# Mutating a minibinder against myelin protein zero-like 1 like

The target was myelin protein zero-like 1 like, from Percomorphaceae.

Target sequence: VTNAFPDTILSFLFSHQTVTGPACAITIYADSEVIVQNGTTAVLRCTFDSSEVVTKATSVSWTFQSNQPDSFGFILYFSDGKAYPGQEEFKHRVQFVGDINKKDASIQLSPAQFSDNGTFFCDVKNPPDVSGTQGRTELRVVQK

Starting binder sequence: DEEEEKDEKLREIIHELQMQFFERLQQRYRRLNRMERQGTSGAERRKLRREKRRVRERMRKLMEIFAELFEAIAKAKEARRRQ

Modelled complex:
């Protein structure tokens, strides 16, 4: 019963709109490119600069996009001191290695696989500082 | 603490719901990829690319909606602690 209404529920959720108001900016820093050998550990750095202190409302989202094969993935969500792993292909290989209280939202991917070639996005919300560009890292996994 | 345990359980339930919705959109995205590989015309490929872009936009929007929900839970928790 818990999964009986997928598209209808999604349509309802997408009909919700938040009232747009002024938002304070957040700056997210990430390496533009990371190159690792297949089977090794990739560290995907993400730090942020925010005028507000970190709270339990601070959240981090990590997503993935690739063109070959064309895919979009949910890697990890972090909130209130806990990491919630995303999709199965990343679940057992991803670890939150940052310290959110030091404004570090970095993750580790181990072992790195050829399917990980692509773009990793880090998005941090530290209310009211929520307006900013996602961090973007191109991961290149090469043969060894 | 019983209140902290209830909050953690609520977050886990919400995350599971988020994963269920995300998996539905992923399945749709994979099906569109298969159709694109089988397509033979430029017009068909452009239509499928537009549909895939819409599905990606829905996945990103889903992330935003659940982030706002998690934020609301955190704010309610903080309000309780001030009492």
């Amino acid at each position: 019963v818990t999964n009986a209404f997928p598209d209808t529920i999604l349509s309802f959720l997408f009909s919700h709109q938040t009232v747009t108001g002024p938002a304070c900016a957040i700056t997210i820093y990430a390496d533009s490119e990371v190159i690792v050998q297949n089977g090794t550990t990739a560290v995907l750095r993400c730090t942020f600069d925010s005028s507000e202190v970190v709270t339990k409302a601070t959240s981090v989202s990590w997503t993935f996009q690739s063109n070959q094969p064309d895919s979009f993935g949910f890697i990890l969500y972090f909130s209130d001191g806990k990491a919630y792993p995303g999709q199965e292909e990343f679940k057992h290989r991803v670890q939150f290695v940052g310290d959110i209280n030091k404004k570090d939202a970095s993750i580790q991917l181990s072992p790195a696989q050829f399917s990980d070639n692509g773009t990793f996005f880090c998005d941090v919300k530290n209310p009211p500082d929520v307006s900013g560009t996602q961090g973007r890292t191109e991961l290149r996994v090469v043969q060894k | 603490d019983e209140e902290e345990e209830k909050d953690e359980k609520l977050r886990e339930i919400i995350h599971e719901l988020q994963m269920q919705f995300f998996e539905r959109l992923q399945q749709r995205y994979r099906r569109l990829n298969r159709m694109e590989r089988q397509g033979t015309s430029g017009a068909e490929r452009r239509k499928l690319r537009r549909e895939k872009r819409r599905v990606r936009e829905r996945m990103r929007k889903l992330m935003e909606i659940f982030a706002e929900l998690f934020e609301a839970i955190a704010k309610a928790k903080e309000a309780r602690r001030r009492q």

All structures and effects on binding described here were computed predictions, not measurements.

## Round 1: R30Y and E71Y

With R30Y and E71Y, the binder was predicted to grip the target about as tightly as the starting design. On the binder's first helix, Tyr30 reached target Ser71, whereas Arg30 had lacked a stable partner. On the second, Tyr71 kept the glutamate's contact with target Pro127 and added Ala57. Binder Gln26, however, no longer lay against target Gln87. Neither mutation was kept.

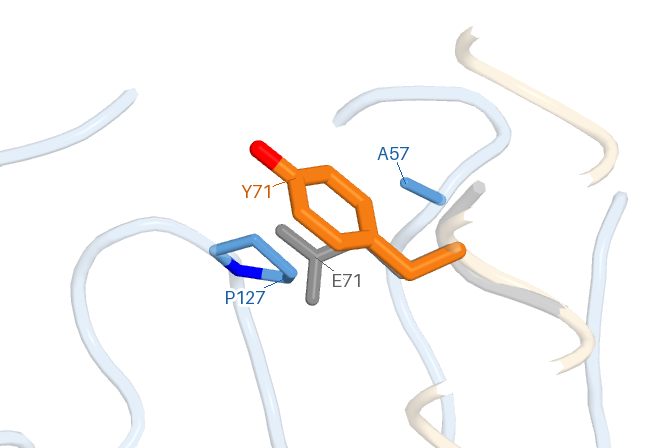
E71Y beside target Ala57 and Pro127, with the old side chain gray, the new one orange and target residues blue. Each close-up shows one of several predicted models, with close polar atoms joined by dashes; the discussion ignores those that don't recur across predictions.

## Round 2: F21M and R24M

The F21M/R24M variant showed essentially unchanged predicted binding and was set aside. In the first helix, binder Phe21 had touched target Leu10, and methionine added Ile9 and Leu13. Binder Met24 retained the arginine's contact with target Pro6 and added Asn3. Flexible, nonpolar side chains apparently suited this largely hydrophobic patch without offering an advantage.

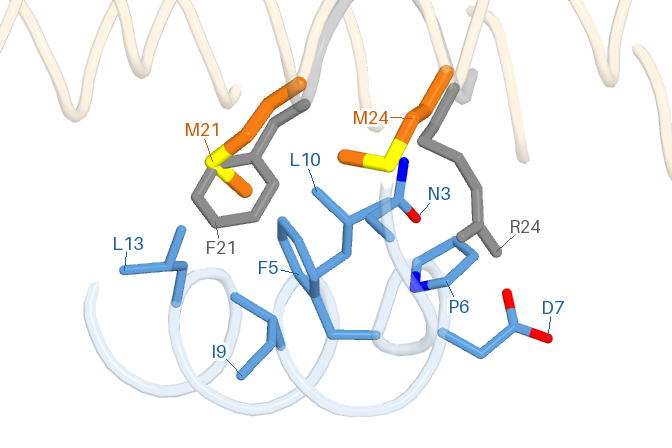
F21M and R24M near target Asn3, Pro6, Ile9, Leu10 and Leu13.

## Round 3: Y29W and R60K

Modelled binding by the Y29W/R60K variant resembled that of the starting design, which was retained. Binder Tyr29 had hydrogen-bonded to target Asp70 and touched Ser71; the larger tryptophan bonded to the Asp70 backbone and leaned on Phe72. In the second helix, binder Arg60 had only grazed target Gln65 and Phe72, so lysine's lack of a partner probably cost little.

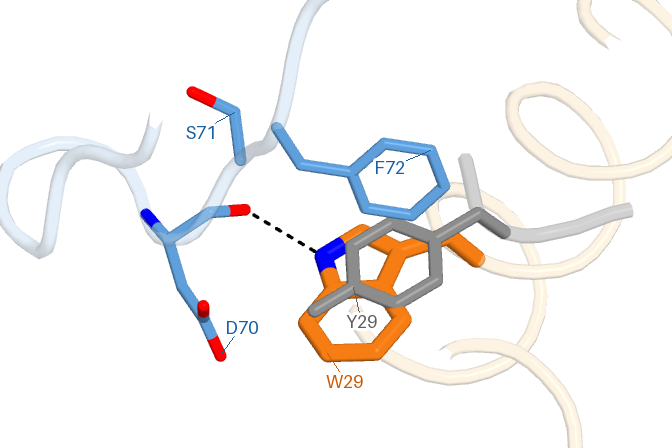
Y29W beside target Asp70, Ser71 and Phe72.

## Round 4: H15L and F22M

The H15L/F22M variant showed greatly reduced predicted binding and was discarded. In the first helix, binder His15 had rested against target Phe74 and Tyr84 and hydrogen-bonded to the Pro85 backbone. Binder Phe22 had covered target Phe72, Gly73, Phe74 and Gln87. The variant could not be placed reliably on the target. Removing rings from this aromatic surface was a plausible cause, but neither mutation could be blamed alone.

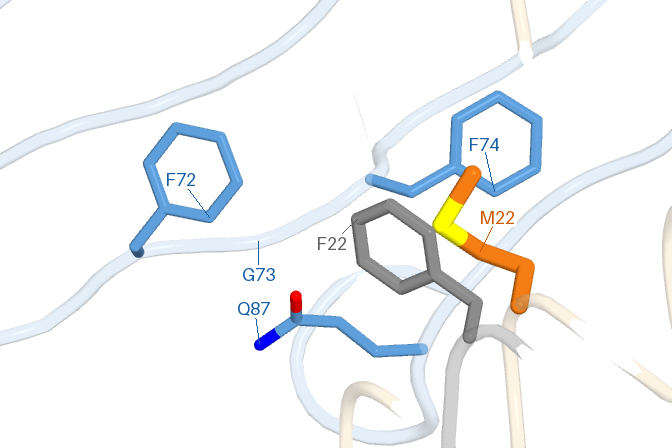
F22M with target Phe72, Gly73, Phe74 and Gln87.

## Round 5: F22G and A74Q

Once F22G and A74Q were made, the binder was expected to hold the target more loosely than the starting design. Glycine, having no side chain, lost the contacts of binder Phe22 and probably left a cavity. In the second helix, binder Ala74 had touched target Lys56 and Ala57, but glutamine met only Lys56. Both mutations were dropped.

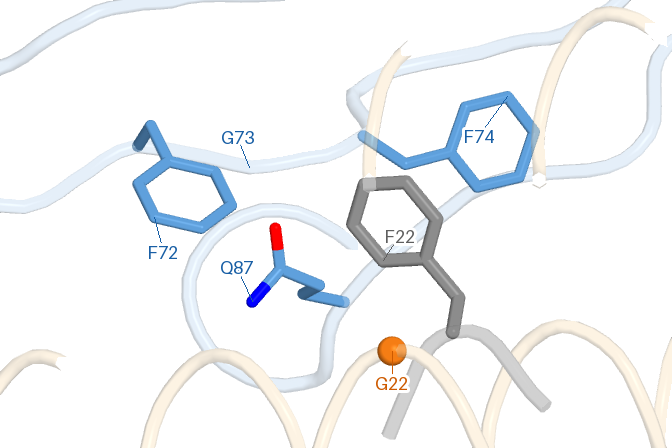
F22G with target Phe72, Gly73, Phe74 and Gln87.

## Round 6: F22L and N33H

The F22L/N33H variant showed far poorer computed binding and was rejected. Leucine replaced the binder ring that had spanned target Phe72 to Phe74, while histidine replaced binder Asn33, a hydrogen-bond partner of the target Asp70 backbone. No dependable bound arrangement emerged. Every replacement of binder Phe22 had fared badly, suggesting a need for its broad, flat ring, although each had come with another mutation.

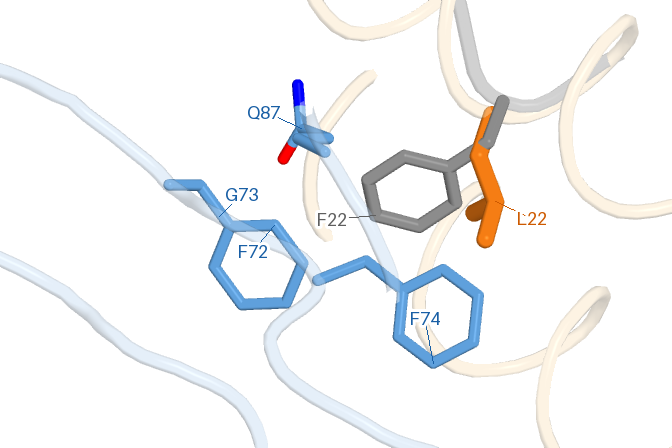
F22L, with the variant overlaid on the earlier design's pose, near target Phe72, Gly73, Phe74 and Gln87.

## Round 7: E8R and R58Q

Predicted binding by the E8R/R58Q variant was similar to that of the starting design, so neither mutation was kept. Reversing the charge of binder Glu8, early in the first helix, removed its salt bridge with target Lys82. In the second helix, binder Gln58 met target Phe14, where arginine had made no lasting contact. These changes may have been minor or may have cancelled out.

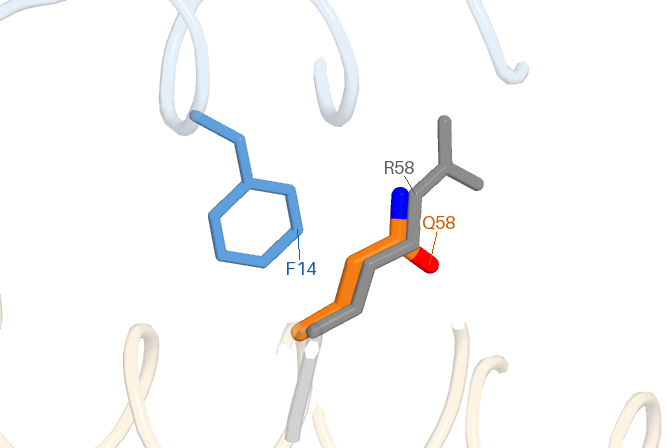
R58Q beside target Phe14.

## Round 8: A67N and K77R

The A67N/K77R variant showed reduced binding in the prediction and was discarded. In the second helix, binder Ala67 had just brushed target Tyr77; asparagine lay against it and hydrogen-bonded to Ser61. Binder Arg77 lost the lysine's salt bridge to target Asp80 and pressed against the positively charged Lys56. Binder Arg11 also lost its hydrogen bond to target Tyr84. Poorer charge pairing may have outweighed the new bond.

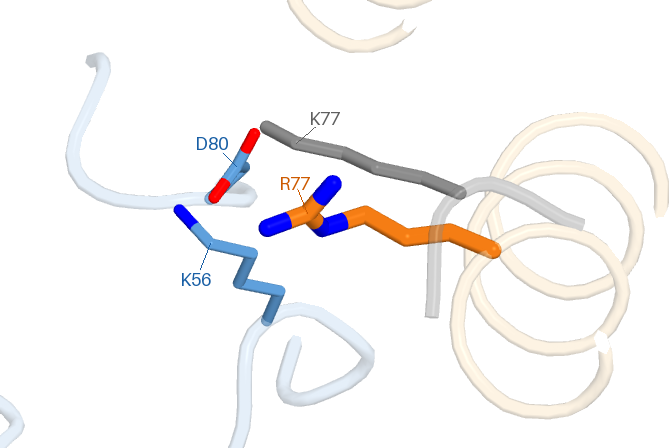
K77R with target Lys56 and Asp80.

## Round 9: Q26K and A74V

With Q26K and A74V, the binder was predicted to grip more tightly than the starting design, and it became the best design so far. In the first helix, binder Lys26 preserved the glutamine's hydrogen bonds to target Gln87 and the Phe72 backbone. It also lay along Phe72 and formed a salt bridge with target Glu89, which a neutral amide could not do.

Binder Val74 touched target Lys56 and Ala57, as alanine had, but offered more nonpolar surface. Elsewhere, binder Tyr29 and Val55 closed on target Phe72, and binder Glu23 hydrogen-bonded to target Gln87. Either mutation could have contributed.

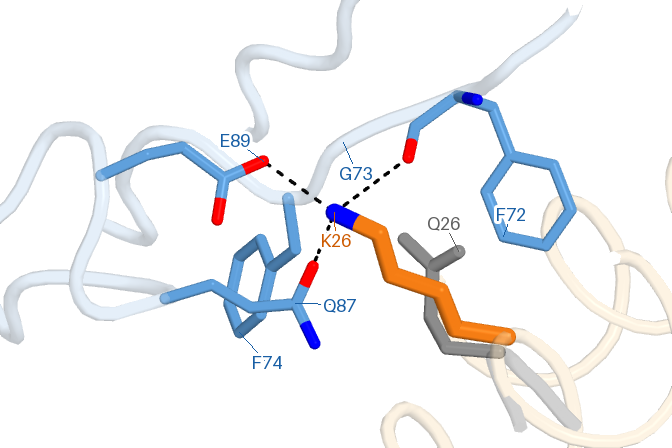
Q26K near target Phe72, Gln87 and Glu89.

## Round 10: R56Y and M63I

The R56Y/M63I variant showed much poorer modelled binding than the best design so far and was dropped. In the second helix, binder Tyr56 kept the arginine's contact with target Phe72 and added Gln65. Binder Met63 had touched target Ser61 and Phe74, whereas isoleucine touched Phe72 and Phe74.

On the other helix, binder His15 parted from target Phe74, and binder Glu23 and Lys26 lost their hydrogen bonds to target Gln87 and the Phe72 backbone, respectively. The rigid ring or the branched isoleucine may have shifted how the helices sat.

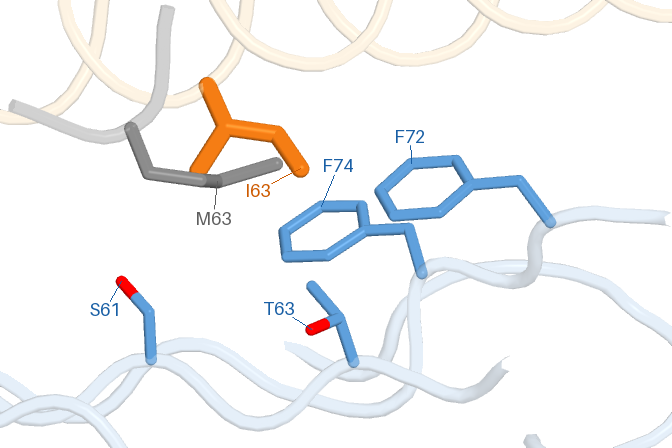
M63I among target Ser61, Thr63, Phe72 and Phe74.

## Round 11: H15V and Y29D

Computed binding by the H15V/Y29D variant trailed far behind that of the best design so far, and both mutations were rejected. The variant's position on the target was too uncertain to assign contacts. Valine could not reproduce the side-chain hydrogen bond of binder His15, and offered less surface to target Phe74 and Tyr84. Aspartate put a negative charge where binder Tyr29 had met target Asp70, possibly causing repulsion.

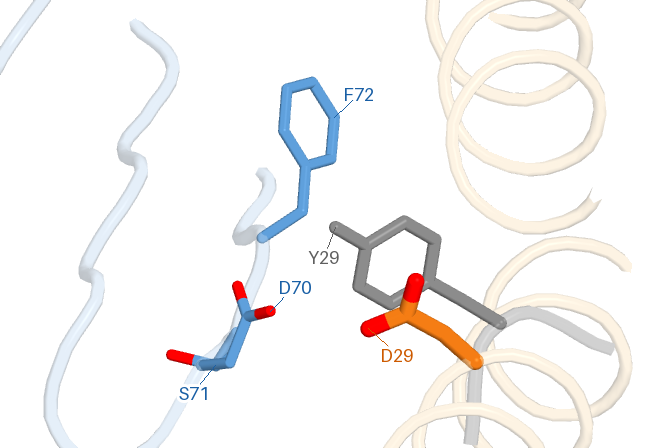
Y29D with target Asp70, Ser71 and Phe72.

## Round 12: M19L and F70Y

The M19L/F70Y variant showed little change in predicted binding and was not kept. In the first helix, binder Leu19 retained the methionine's contacts with target Phe74 and Gly86 but not Gln87. In the second, binder Tyr70 stayed against target Tyr77 but lost the phenylalanine's contact with Ser79. Both conservative mutations preserved contact with a target ring, perhaps explaining the tolerance.

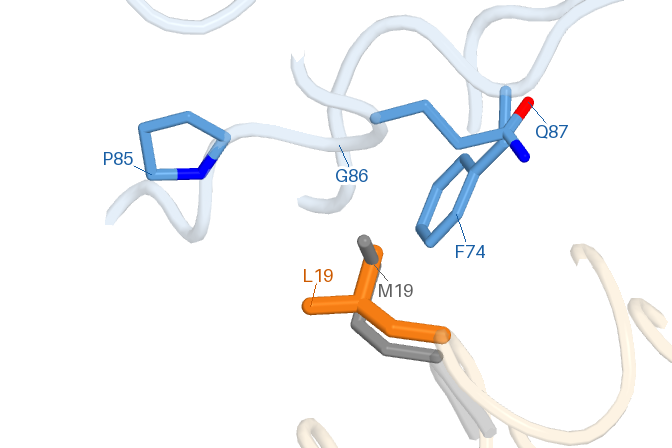
M19L near target Phe74, Pro85, Gly86 and Gln87.

## Round 13: H15M and M59Q

Once H15M and M59Q were made, the expected grip about matched that of the best design so far, which stayed in place. Binder Met15 lost the histidine's hydrogen bond but lay against target Phe74, Tyr77 and Tyr84. That bond thus seemed dispensable, and methionine's reach may have covered these rings better than leucine or valine could. In the second helix, binder Gln59 kept the methionine's contact with target Phe72 but not Thr63.

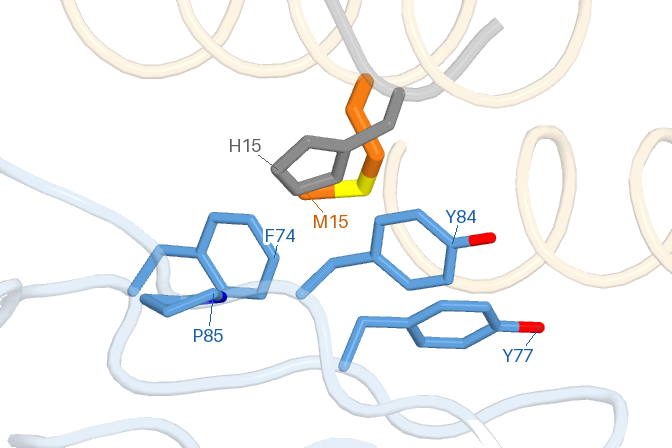
H15M among target Phe74, Tyr77, Tyr84 and Pro85.

## Round 14: K26R and M59Q

The K26R/M59Q variant showed far better predicted binding and became the best design so far. Binder Arg26 kept the hydrogen bond to the target Phe72 backbone and lay against Phe72 and Gln87, giving up the lysine's Glu89 salt bridge and Gln87 hydrogen bond. Binder Gln59 again touched target Phe72 but not Thr63, which binder Phe22 now reached. Binder Gln18 met target Tyr77, and binder Arg56 hydrogen-bonded to target Gln65.

Arginine's flat guanidinium group may have fitted this surface well. M59Q had brought no gain alongside H15M, which pointed toward K26R without isolating it.

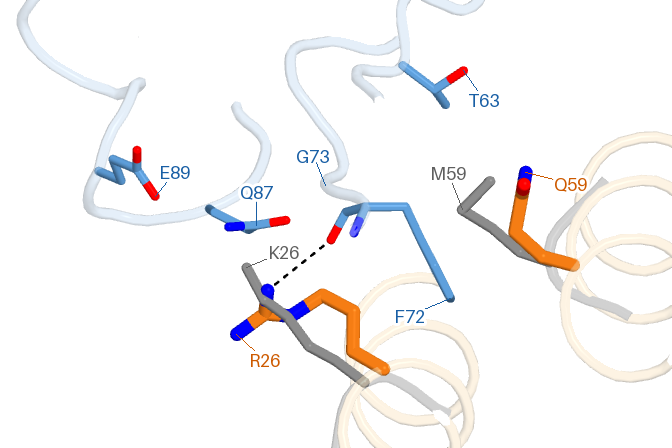
K26R and M59Q near target Thr63, Phe72, Gln87 and Glu89.

## Round 15: R26K and K61E

Modelled binding by the R26K/K61E variant fell short of that of the best design so far, and it was discarded. Binder Lys26 still touched target Phe72 and Gln87 but lacked the arginine's backbone hydrogen bond. The recent contacts of binder Gln18 and Phe22 with target Tyr77 and Thr63 also disappeared. In the second helix, binder Glu61 settled against target Phe14, which lysine had only skimmed. The result fitted a preference for binder Arg26, though a carboxylate against a nonpolar ring could also have been costly.

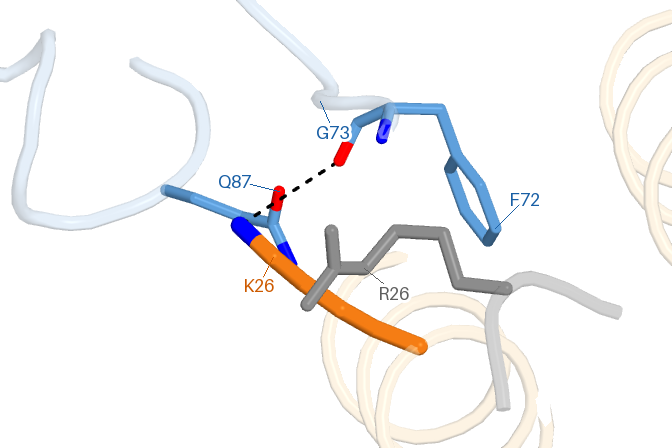
R26K beside target Phe72, Gly73 and Gln87.

## Round 16: R11P and R56L

The R11P/R56L variant showed roughly unchanged computed binding and was not adopted. Binder Arg11 had formed a salt bridge with target Asp80 and a hydrogen bond with Tyr84; proline scarcely reached Tyr84. The bridge from binder Glu8 to target Lys82 also vanished. Binder Leu56 stayed against target Phe72 without the arginine's bond to Gln65. Tolerance of a helix-disrupting proline suggested that the early part of the first helix contributed little.

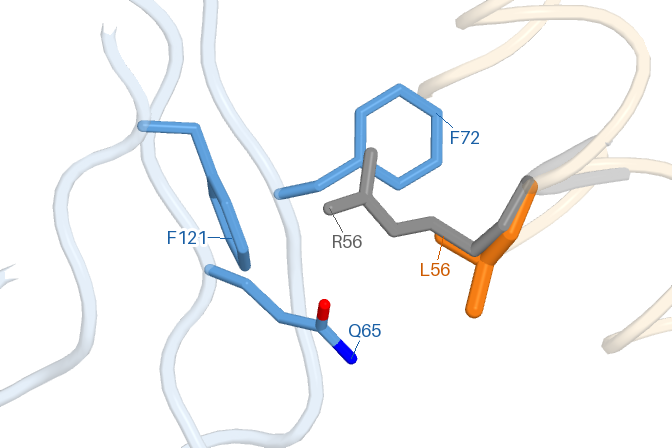
R56L near target Gln65, Phe72 and Phe121.

## The final design and what the target wants

The best design overall came from round 14, carried Q26R, M59Q and A74V, and was predicted to bind far better than the start.

Final binder sequence: DEEEEKDEKLREIIHELQMQFFERLRQRYRRLNRMERQGTSGAERRKLRREKRRVRERQRKLMEIFAELFEAIVKAKEARRRQ

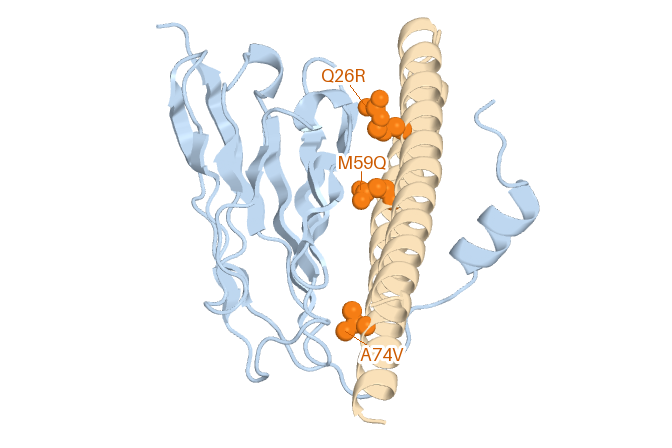
The final complex, with the target pale blue, the binder pale orange and side chains that differ from the start as orange spheres.

The predictions favored close coverage of the target's aromatic strand surface at Phe72, Phe74, Tyr77 and Tyr84. On the binder, that meant phenylalanine at 22, histidine or methionine at 15, an aromatic hydrogen-bond donor at 29, and arginine at 26, bonded to the target Phe72 backbone. Binder Gln59, Met63 and Val74 completed the favored combination, while positions 8, 11, 19, 21, 24 and 70 tolerated the replacements tried. Because mutations came in pairs, these individual preferences remained inferences.

Extra contacts alone did not ensure a predicted gain. The predictions disfavored variants that removed the binder's ring at 22, put branched aliphatic residues at 15 or 63, placed an acid at 29 near target Asp70, or replaced binder Lys77 with an arginine that pressed against target Lys56.